A phenylalanine near the C-terminus of limonene-1,2-epoxide hydrolase from Gammaproteobacteria marked the site studied here, a surface of helices, loops and strands addressed by a nanobody.

Target sequence: MSENTMPKDAMPKDYERFMQEFVAAWCNKDLEALMGCFTDDAEYNNVPMPPINKGKDEIRAFIEGFLGSMDSIEFVVHRQVVNGDTVMNERTDHIVLNGKKIALPVMGVFEFREGKIARWWDYFDMGPFSG

Starting nanobody: EVQLVESGGGLVQPGRSLTLSCAASGFTIGFIIMGWYRQAPGKQRELVAAIIVEITDYADSVKGRFTISRDNAKNSIYLQMNSLRPEDTALYYCAKWPANVNSFDSLGEPDYWGQGTQVTVSS

Backbone model:
Amino acid sequence: MSENTMPKDAMPKDYERFMQEFVAAWCNKDLEALMGCFTDDAEYNNVPMPPINKGKDEIRAFIEGFLGSMDSIEFVVHRQVVNGDTVMNERTDHIVLNGKKIALPVMGVFEFREGKIARWWDYFDMGPFSG
Amino acid sequence: EVQLVESGGGLVQPGRSLTLSCAASGFTIGFIIMGWYRQAPGKQRELVAAIIVEITDYADSVKGRFTISRDNAKNSIYLQMNSLRPEDTALYYCAKWPANVNSFDSLGEPDYWGQGTQVTVSS
Repeated sequence: MSENTMPKDAMPKDYERFMQEFVAAWCNKDLEALMGCFTDDAEYNNVPMPPINKGKDEIRAFIEGFLGSMDSIEFVVHRQVVNGDTVMNERTDHIVLNGKKIALPVMGVFEFREGKIARWWDYFDMGPFSG
Repeated sequence: EVQLVESGGGLVQPGRSLTLSCAASGFTIGFIIMGWYRQAPGKQRELVAAIIVEITDYADSVKGRFTISRDNAKNSIYLQMNSLRPEDTALYYCAKWPANVNSFDSLGEPDYWGQGTQVTVSS
């Protein structure tokens, strides 16, 4: 008997592919693709840059500012671990801000719900931004 | 609703210091360019200092005397004004640029201004 829910095998927690697409959306400055990656009530926290962005409106405003302020964006993931609905990655965020090339080491923690990001904490030092 | 509220102005003697504050609400400063303008009586507004994240730039007339900074937790920017001169007398405005502005060399006009705070340097 076929159920109304997808078989568990057909709903892979393919967070590796999700993260590849997510990183590409940042590089392409694709705001709508990025916004589609979050749950309606998601929280996005750049830990040294409070406050937490709560919900789609605040997340959109922050991402628009980030995309608008950077001449270029390239997130390079060095390591990534997936455990259940949690993804953690070590990456370097290569950005050009006000003509300055910045290579920002970041540790990101993602919690997923229903295939979308429900929480995203990025840990990094503010030092690379100092001119 | 975007609001910028300045405070900290006052009457001071030449050579003294003041710290101006600007509290932002209705948006998170984040990666938005913020800055301070001033307008002396009968003159046009002039950009004094600007900041994006921790990258700063200053007008030549204040370089070495004024320091712009920000406090992410308070969603605020500051202007530390040292060695004040009578020529620094002006109404000081906090300003915000649109999200799509990314270089001090091509700022253009801010999209929001505060009400201003008066700084008067007189003996």

All structures and outcomes were computed, and none rested on a binding measurement. Numbering ran sequentially along each chain, without an antibody scheme. Each variant was made from, and compared with, the best design so far, the incumbent. Throughout, substituted residues were the binder's and their contact partners the target's.

## Variant 1: I55M+N102T

Ile55 in CDR2 rested against Leu97 and Lys100, while Asn102 in CDR3 touched Ser69 and hydrogen-bonded to Asp71. I55M+N102T appeared detrimental to predicted binding. No reliable pose emerged to explain why.

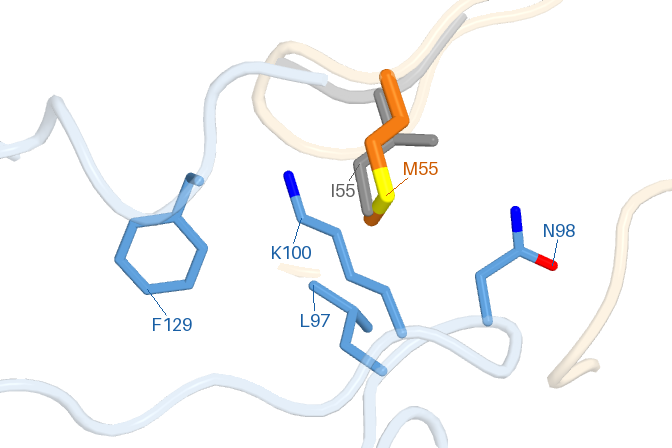
I55M, with the old side chain gray, the new one orange, and target Leu97, Asn98, Lys100 and Phe129 blue. Dashes in these pictures mark polar contacts in a single prediction; the description keeps to bonds found in a majority of the models.

## Variant 2: T28N+N102K

Thr28 in CDR1 only grazed Pro51 and Asn53; Asn102 engaged Ser69 and Asp71. The variant gained predicted affinity and became the incumbent. Asn28 hydrogen-bonded to the Pro51 backbone and reached Phe62, while Lys102 lay along Gly68 and Ser69. Together these contacts presumably outweighed the lost Asp71 bond and the nearby positive charge of target Lys29.

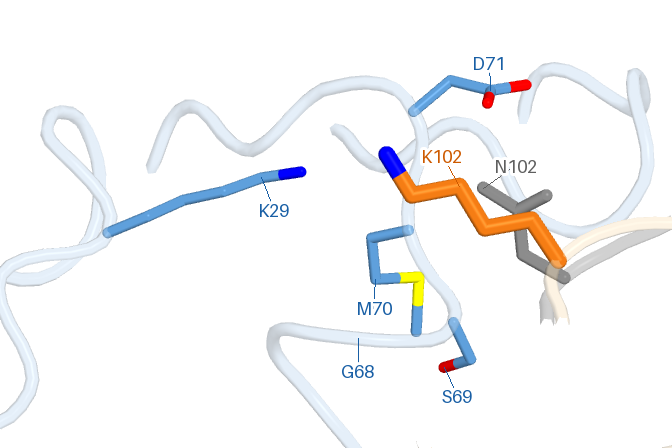
N102K beside target Lys29, Gly68, Ser69 and Asp71.

## Variant 3: E54L+I55M

In CDR2, Glu54 lay against Ser130, and Ile55 against Leu97 and Lys100. In silico, affinity improved, and both substitutions were carried forward. Leu54 met Met126 and Phe129, while Met55 added target Asn98 and Ile102 to the isoleucine's contacts. The pair probably covered this largely nonpolar patch more fully.

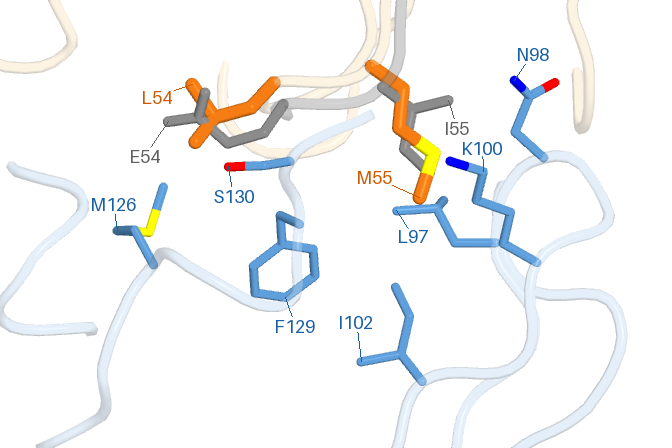
E54L+I55M among target Leu97, Asn98, Ile102, Met126 and Phe129.

## Variant 4: A99S+N100S

In CDR3, Ala99 skimmed Glu64, Gly65, Gly68 and Ser69, and Asn100 skimmed Gly68. A99S+N100S appeared inconsequential for predicted binding and was not retained. Both serines remained just as peripheral, which likely explained the indifference.

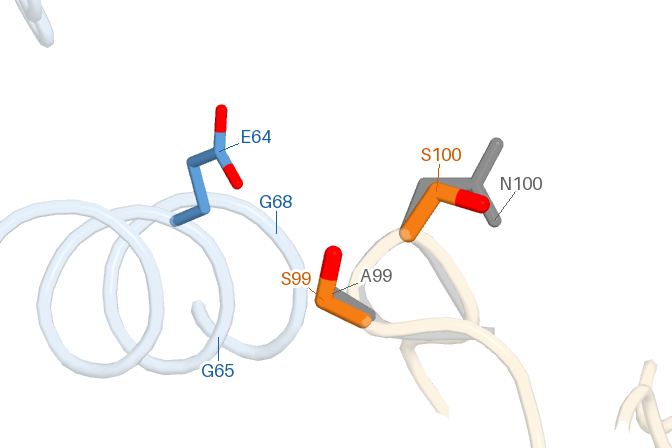
A99S+N100S near target Glu64, Gly65 and Gly68.

## Variant 5: M55E+K102N

Met55 contacted Leu97, Asn98, Lys100 and Ile102; binder Lys102 touched Ser69 and hydrogen-bonded to the Gly68 and Met70 backbones. The variant lost modelled affinity. Glu55 made only a hydrogen bond to Asn98, and Asn102 exchanged the backbone bonds for one to Asp71. The new polar contacts apparently did not repay what was surrendered.

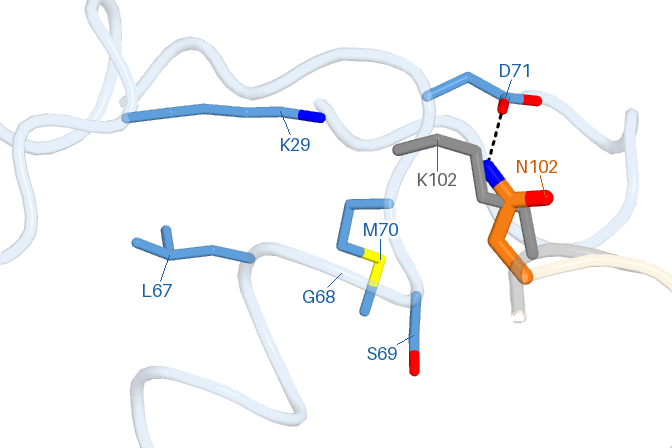
K102N beside target Gly68, Ser69, Met70 and Asp71.

## Variant 6: F31L+K102Y

Phe31 in CDR1 nestled among Met49, Phe62, Phe66, Met70, Leu97 and Phe129, while Lys102 bonded to the target backbone. Computed affinity fell far below the incumbent's. The variant could not be placed confidently, so an underfilled hydrophobic pocket and an ill-fitting tyrosine remained conjectures.

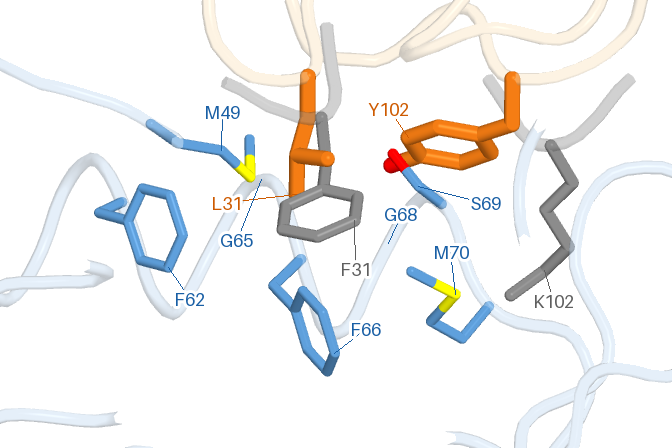
F31L+K102Y with target Met49, Phe62, Phe66, Ser69 and Met70.

## Variant 7: F31S+F104Y

Phe31 occupied that pocket, and Phe104 in CDR3 held Asn98 through packing and a backbone hydrogen bond. F31S+F104Y appeared severely detrimental to predicted binding, and the pose was again uncertain. A small polar serine would plausibly suit the pocket poorly, although the tyrosine may have contributed.

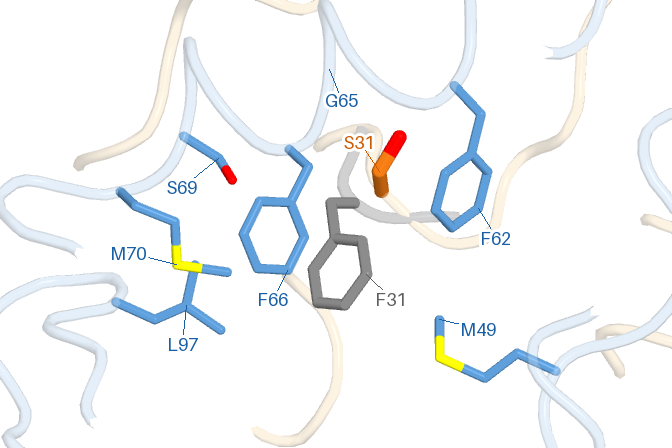
F31S, laid onto the earlier design's pose, among target Met49, Phe62, Phe66 and Met70.

## Variant 8: M55L+K102T

Met55 spanned the patch around Leu97, and Lys102 bonded to Gly68 and Met70. The variant suffered a large loss of predicted affinity. Leu55 retained only target Lys100, and Thr102 touched Gly68 and Ser69 without those bonds. Both branched replacements seemed to lack the necessary reach.

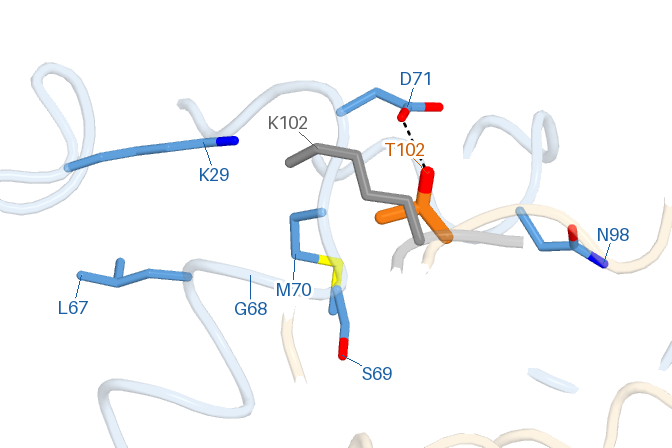
K102T near target Gly68, Ser69, Met70 and Asn98.

## Variant 9: G30S+K102E

Gly30 in CDR1 brushed Met49 and Phe62; Lys102 made its backbone bonds close to Lys29. In silico, affinity was on par with that of the incumbent, which was kept. Ser30 settled against Phe62, while Glu102 formed a main-chain bond with Asn98 but approached the similarly charged Asp71. Gains and losses may have cancelled, and a positive charge at position 102 seemed dispensable here.

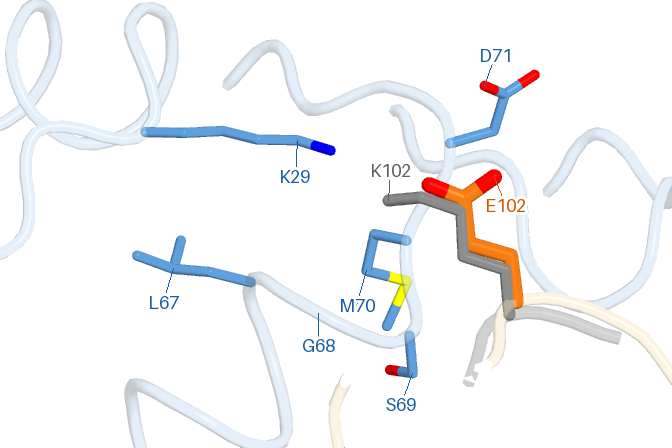
K102E with target Lys29, Ser69 and Asp71.

## Variant 10: L54E+K102N

Leu54 leaned on Met126 and Phe129, and Lys102 on Ser69. Restoring both starting residues appeared detrimental to modelled binding. Glu54 hydrogen-bonded to Ser130 and Asn102 to Asp71, probably a poor exchange for nonpolar burial and the lysine's backbone bonds.

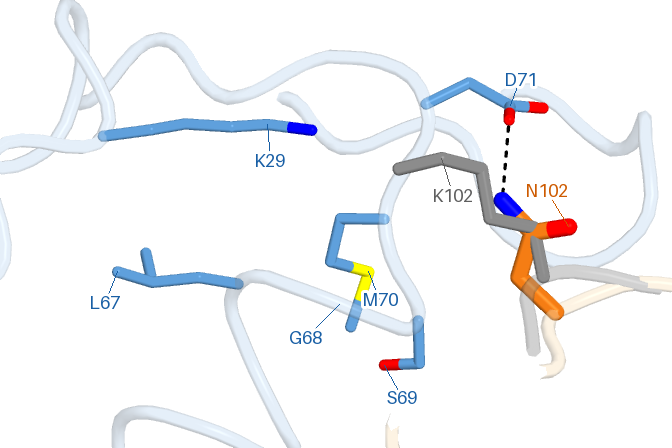
K102N near target Lys29, Ser69 and Asp71.

## Variant 11: M55I+K102N

Met55 extended to target Asn98 and Ile102, and binder Lys102 to Gly68 and Met70. The variant lost predicted affinity. Ile55 touched only Leu97 and Lys100, and Asn102 returned to Asp71. Shorter reach at either position could have accounted for the decline.

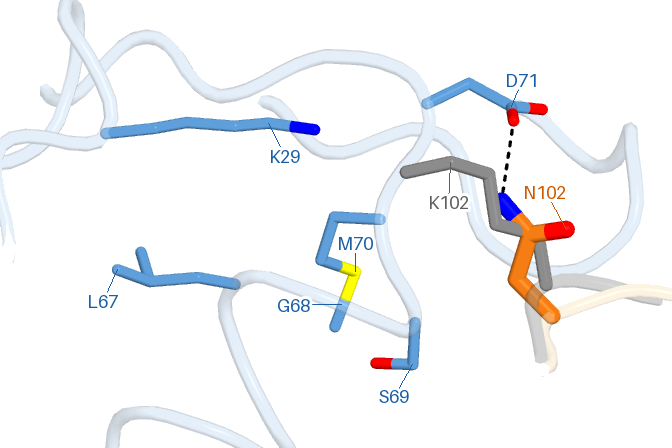
K102N alongside target Gly68, Met70 and Asp71.

## Variant 12: L54V+A99Y

Leu54 bridged Met126 and Phe129, whereas Ala99 scarcely met the helix bearing Glu64. In silico, affinity declined steeply. Val54 kept only Phe129, Tyr99 pressed against Glu64, and binder Phe104 lost its bond to target Asn98. Valine may have been too short, or tyrosine bulky enough to displace CDR3.

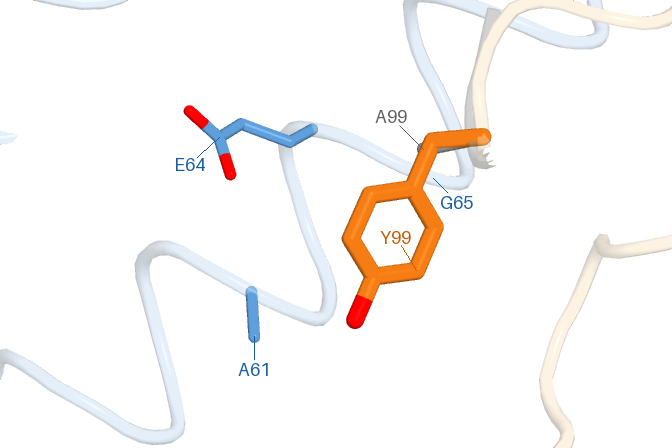
A99Y beside target Ala61, Glu64 and Gly65.

## Variant 13: N28T+M55I

Asn28 touched Phe62, and Met55 covered the Leu97 patch. N28T+M55I appeared harmful to predicted binding. Thr28 merely grazed Pro51, and Ile55 gave up target Asn98 and Ile102. Since binder Lys102 was unchanged, at least one of these positions seemed to matter in its own right.

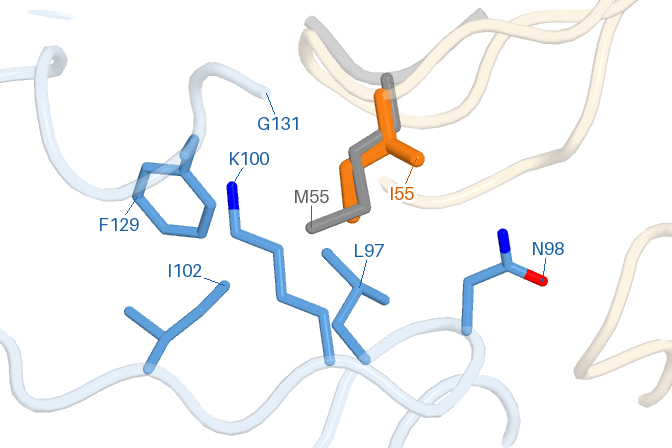
M55I among target Leu97, Asn98, Lys100 and Ile102.

## Variant 14: S103H+F104Q

In CDR3, Ser103 lightly touched Asn98, which Phe104 packed against and hydrogen-bonded. The variant lost computed affinity. His103 contacted Asn98 and bonded to the Gly99 backbone, but Gln104 found no stable partner and binder Lys102 slipped off Ser69. These losses presumably exceeded the histidine's gains.

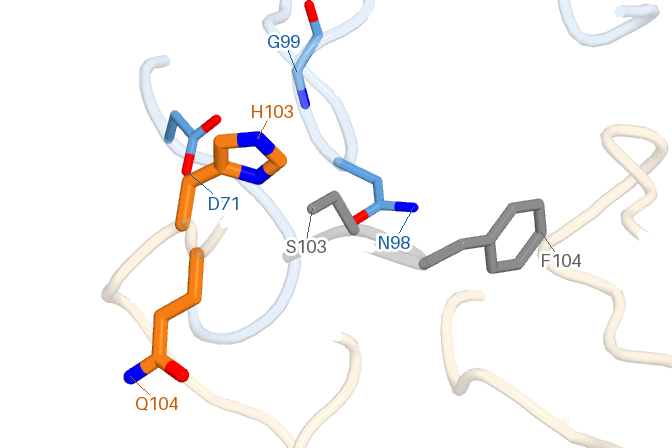
S103H+F104Q, with the old binder laid onto the new pose, near target Asp71, Asn98 and Gly99.

## Variant 15: G30S+A99S

Gly30 made only glancing contact with Met49 and Phe62, as did Ala99 with the Glu64 helix. In silico, affinity improved, and this variant became the incumbent. Ser30 packed against Phe62, which binder Asn28 relinquished, while Ser99 stayed peripheral. The contacts pointed to Ser30, but each substitution had earlier belonged to a neutral pair, so neither could be credited alone.

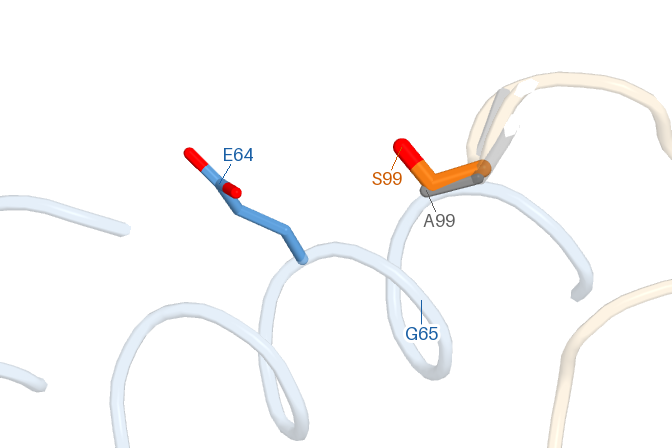
A99S beside target Glu64 and Gly65.

## Variant 16: N28T+K102T

Asn28 now hydrogen-bonded to Asn53, while Lys102 lay along Ser69, Met70 and Asp71 and bonded to the Gly68 and Asn98 backbones. N28T+K102T appeared strongly detrimental to predicted binding. Thr28 had no lasting contact, and Thr102 kept only Ser69 and the Asn98 bond. Threonine was probably too short at one or both positions.

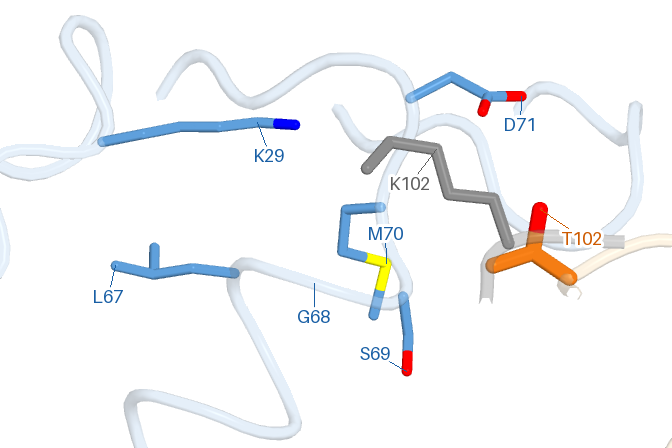
K102T with target Gly68, Ser69, Met70 and Asp71.

## Variant 17: F31L+S99Q

Phe31 sat among Met49, Phe62, Phe66 and Met70, and Ser99 skirted the Glu64 helix. The variant lost much of its predicted affinity. Leu31 gained Gly65 and a backbone bond to Ser69 but missed both methionines; Gln99 met Gly65. Binder Ser30 also left Phe62, and Lys102 lost its Gly68 bond. Poorer pocket filling, crowding at position 99, or both could have been responsible.

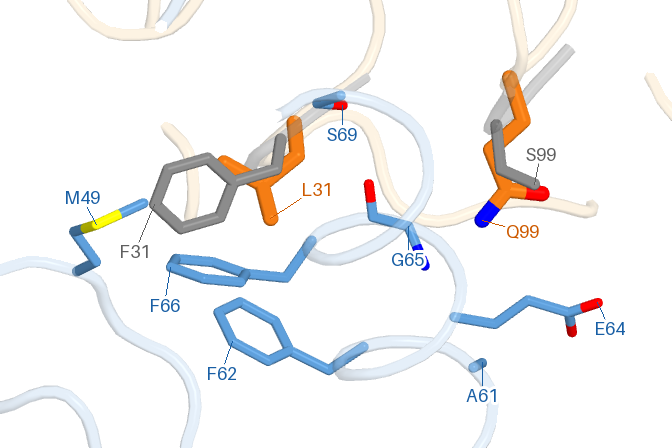
F31L+S99Q among target Met49, Phe62, Gly65 and Phe66.

## Variant 18: N28T+S106D

Asn28 bonded to Asn53, whereas Ser106 in CDR3 had no persistent partner. Computed affinity declined relative to the incumbent. Neither new residue engaged the target steadily. The lost hydrogen bond was the simplest explanation, though the added charge could not be excluded.

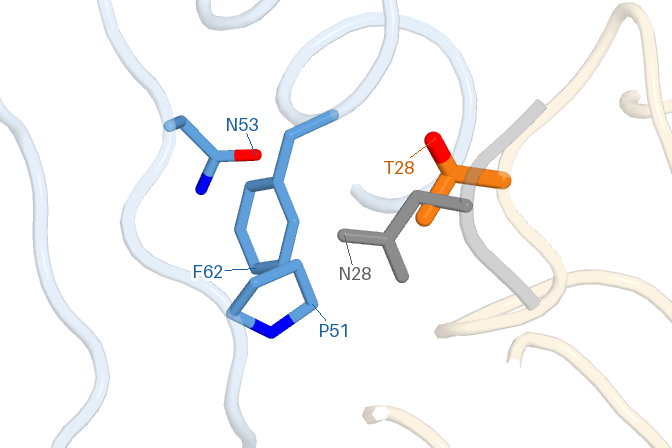
N28T near target Pro51, Asn53 and Phe62.

## The resulting design

Variant 15 was the best overall, carrying T28N+G30S+E54L+I55M+A99S+N102K. It was predicted to bind far better than the starting nanobody, with an interface modelled at moderate confidence.

Final sequence: EVQLVESGGGLVQPGRSLTLSCAASGFNISFIIMGWYRQAPGKQRELVAAIIVLMTDYADSVKGRFTISRDNAKNSIYLQMNSLRPEDTALYYCAKWPSNVKSFDSLGEPDYWGQGTQVTVSS

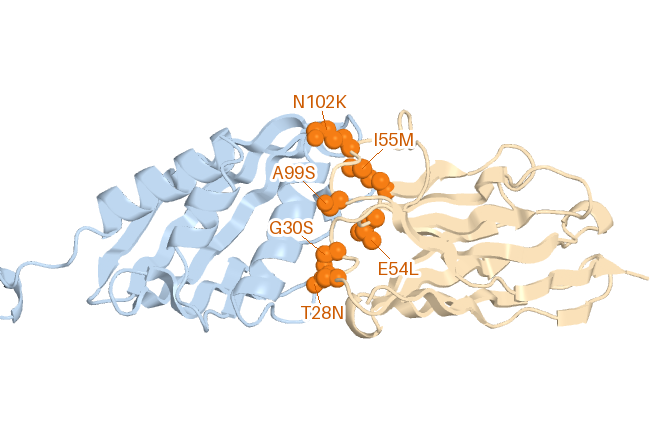
The final complex, with the target pale blue, the binder pale orange and the substituted side chains as orange spheres.

Because substitutions always came in pairs, preferences at single positions remained inferences. The predictions favored a hydrophobic core on the binder: Phe31 in the pocket of target Met49, Phe62, Phe66 and Met70, Leu54 against Met126 and Phe129, and a flexible Met55 across Leu97, Asn98 and Lys100. Around it, they favored a hydrogen-bonding asparagine at binder position 28, serine at 30 beside Phe62, and phenylalanine at 104 against Asn98. Position 102 seemed to need a long, flexible side chain such as lysine, with glutamate tolerated alongside Ser30, and position 99 a small one. The predictions disfavored variants with smaller residues at 31, glutamate or branched residues at 55, glutamate or valine at 54, bulk at 99, threonine at 28, or threonine, asparagine or tyrosine at 102.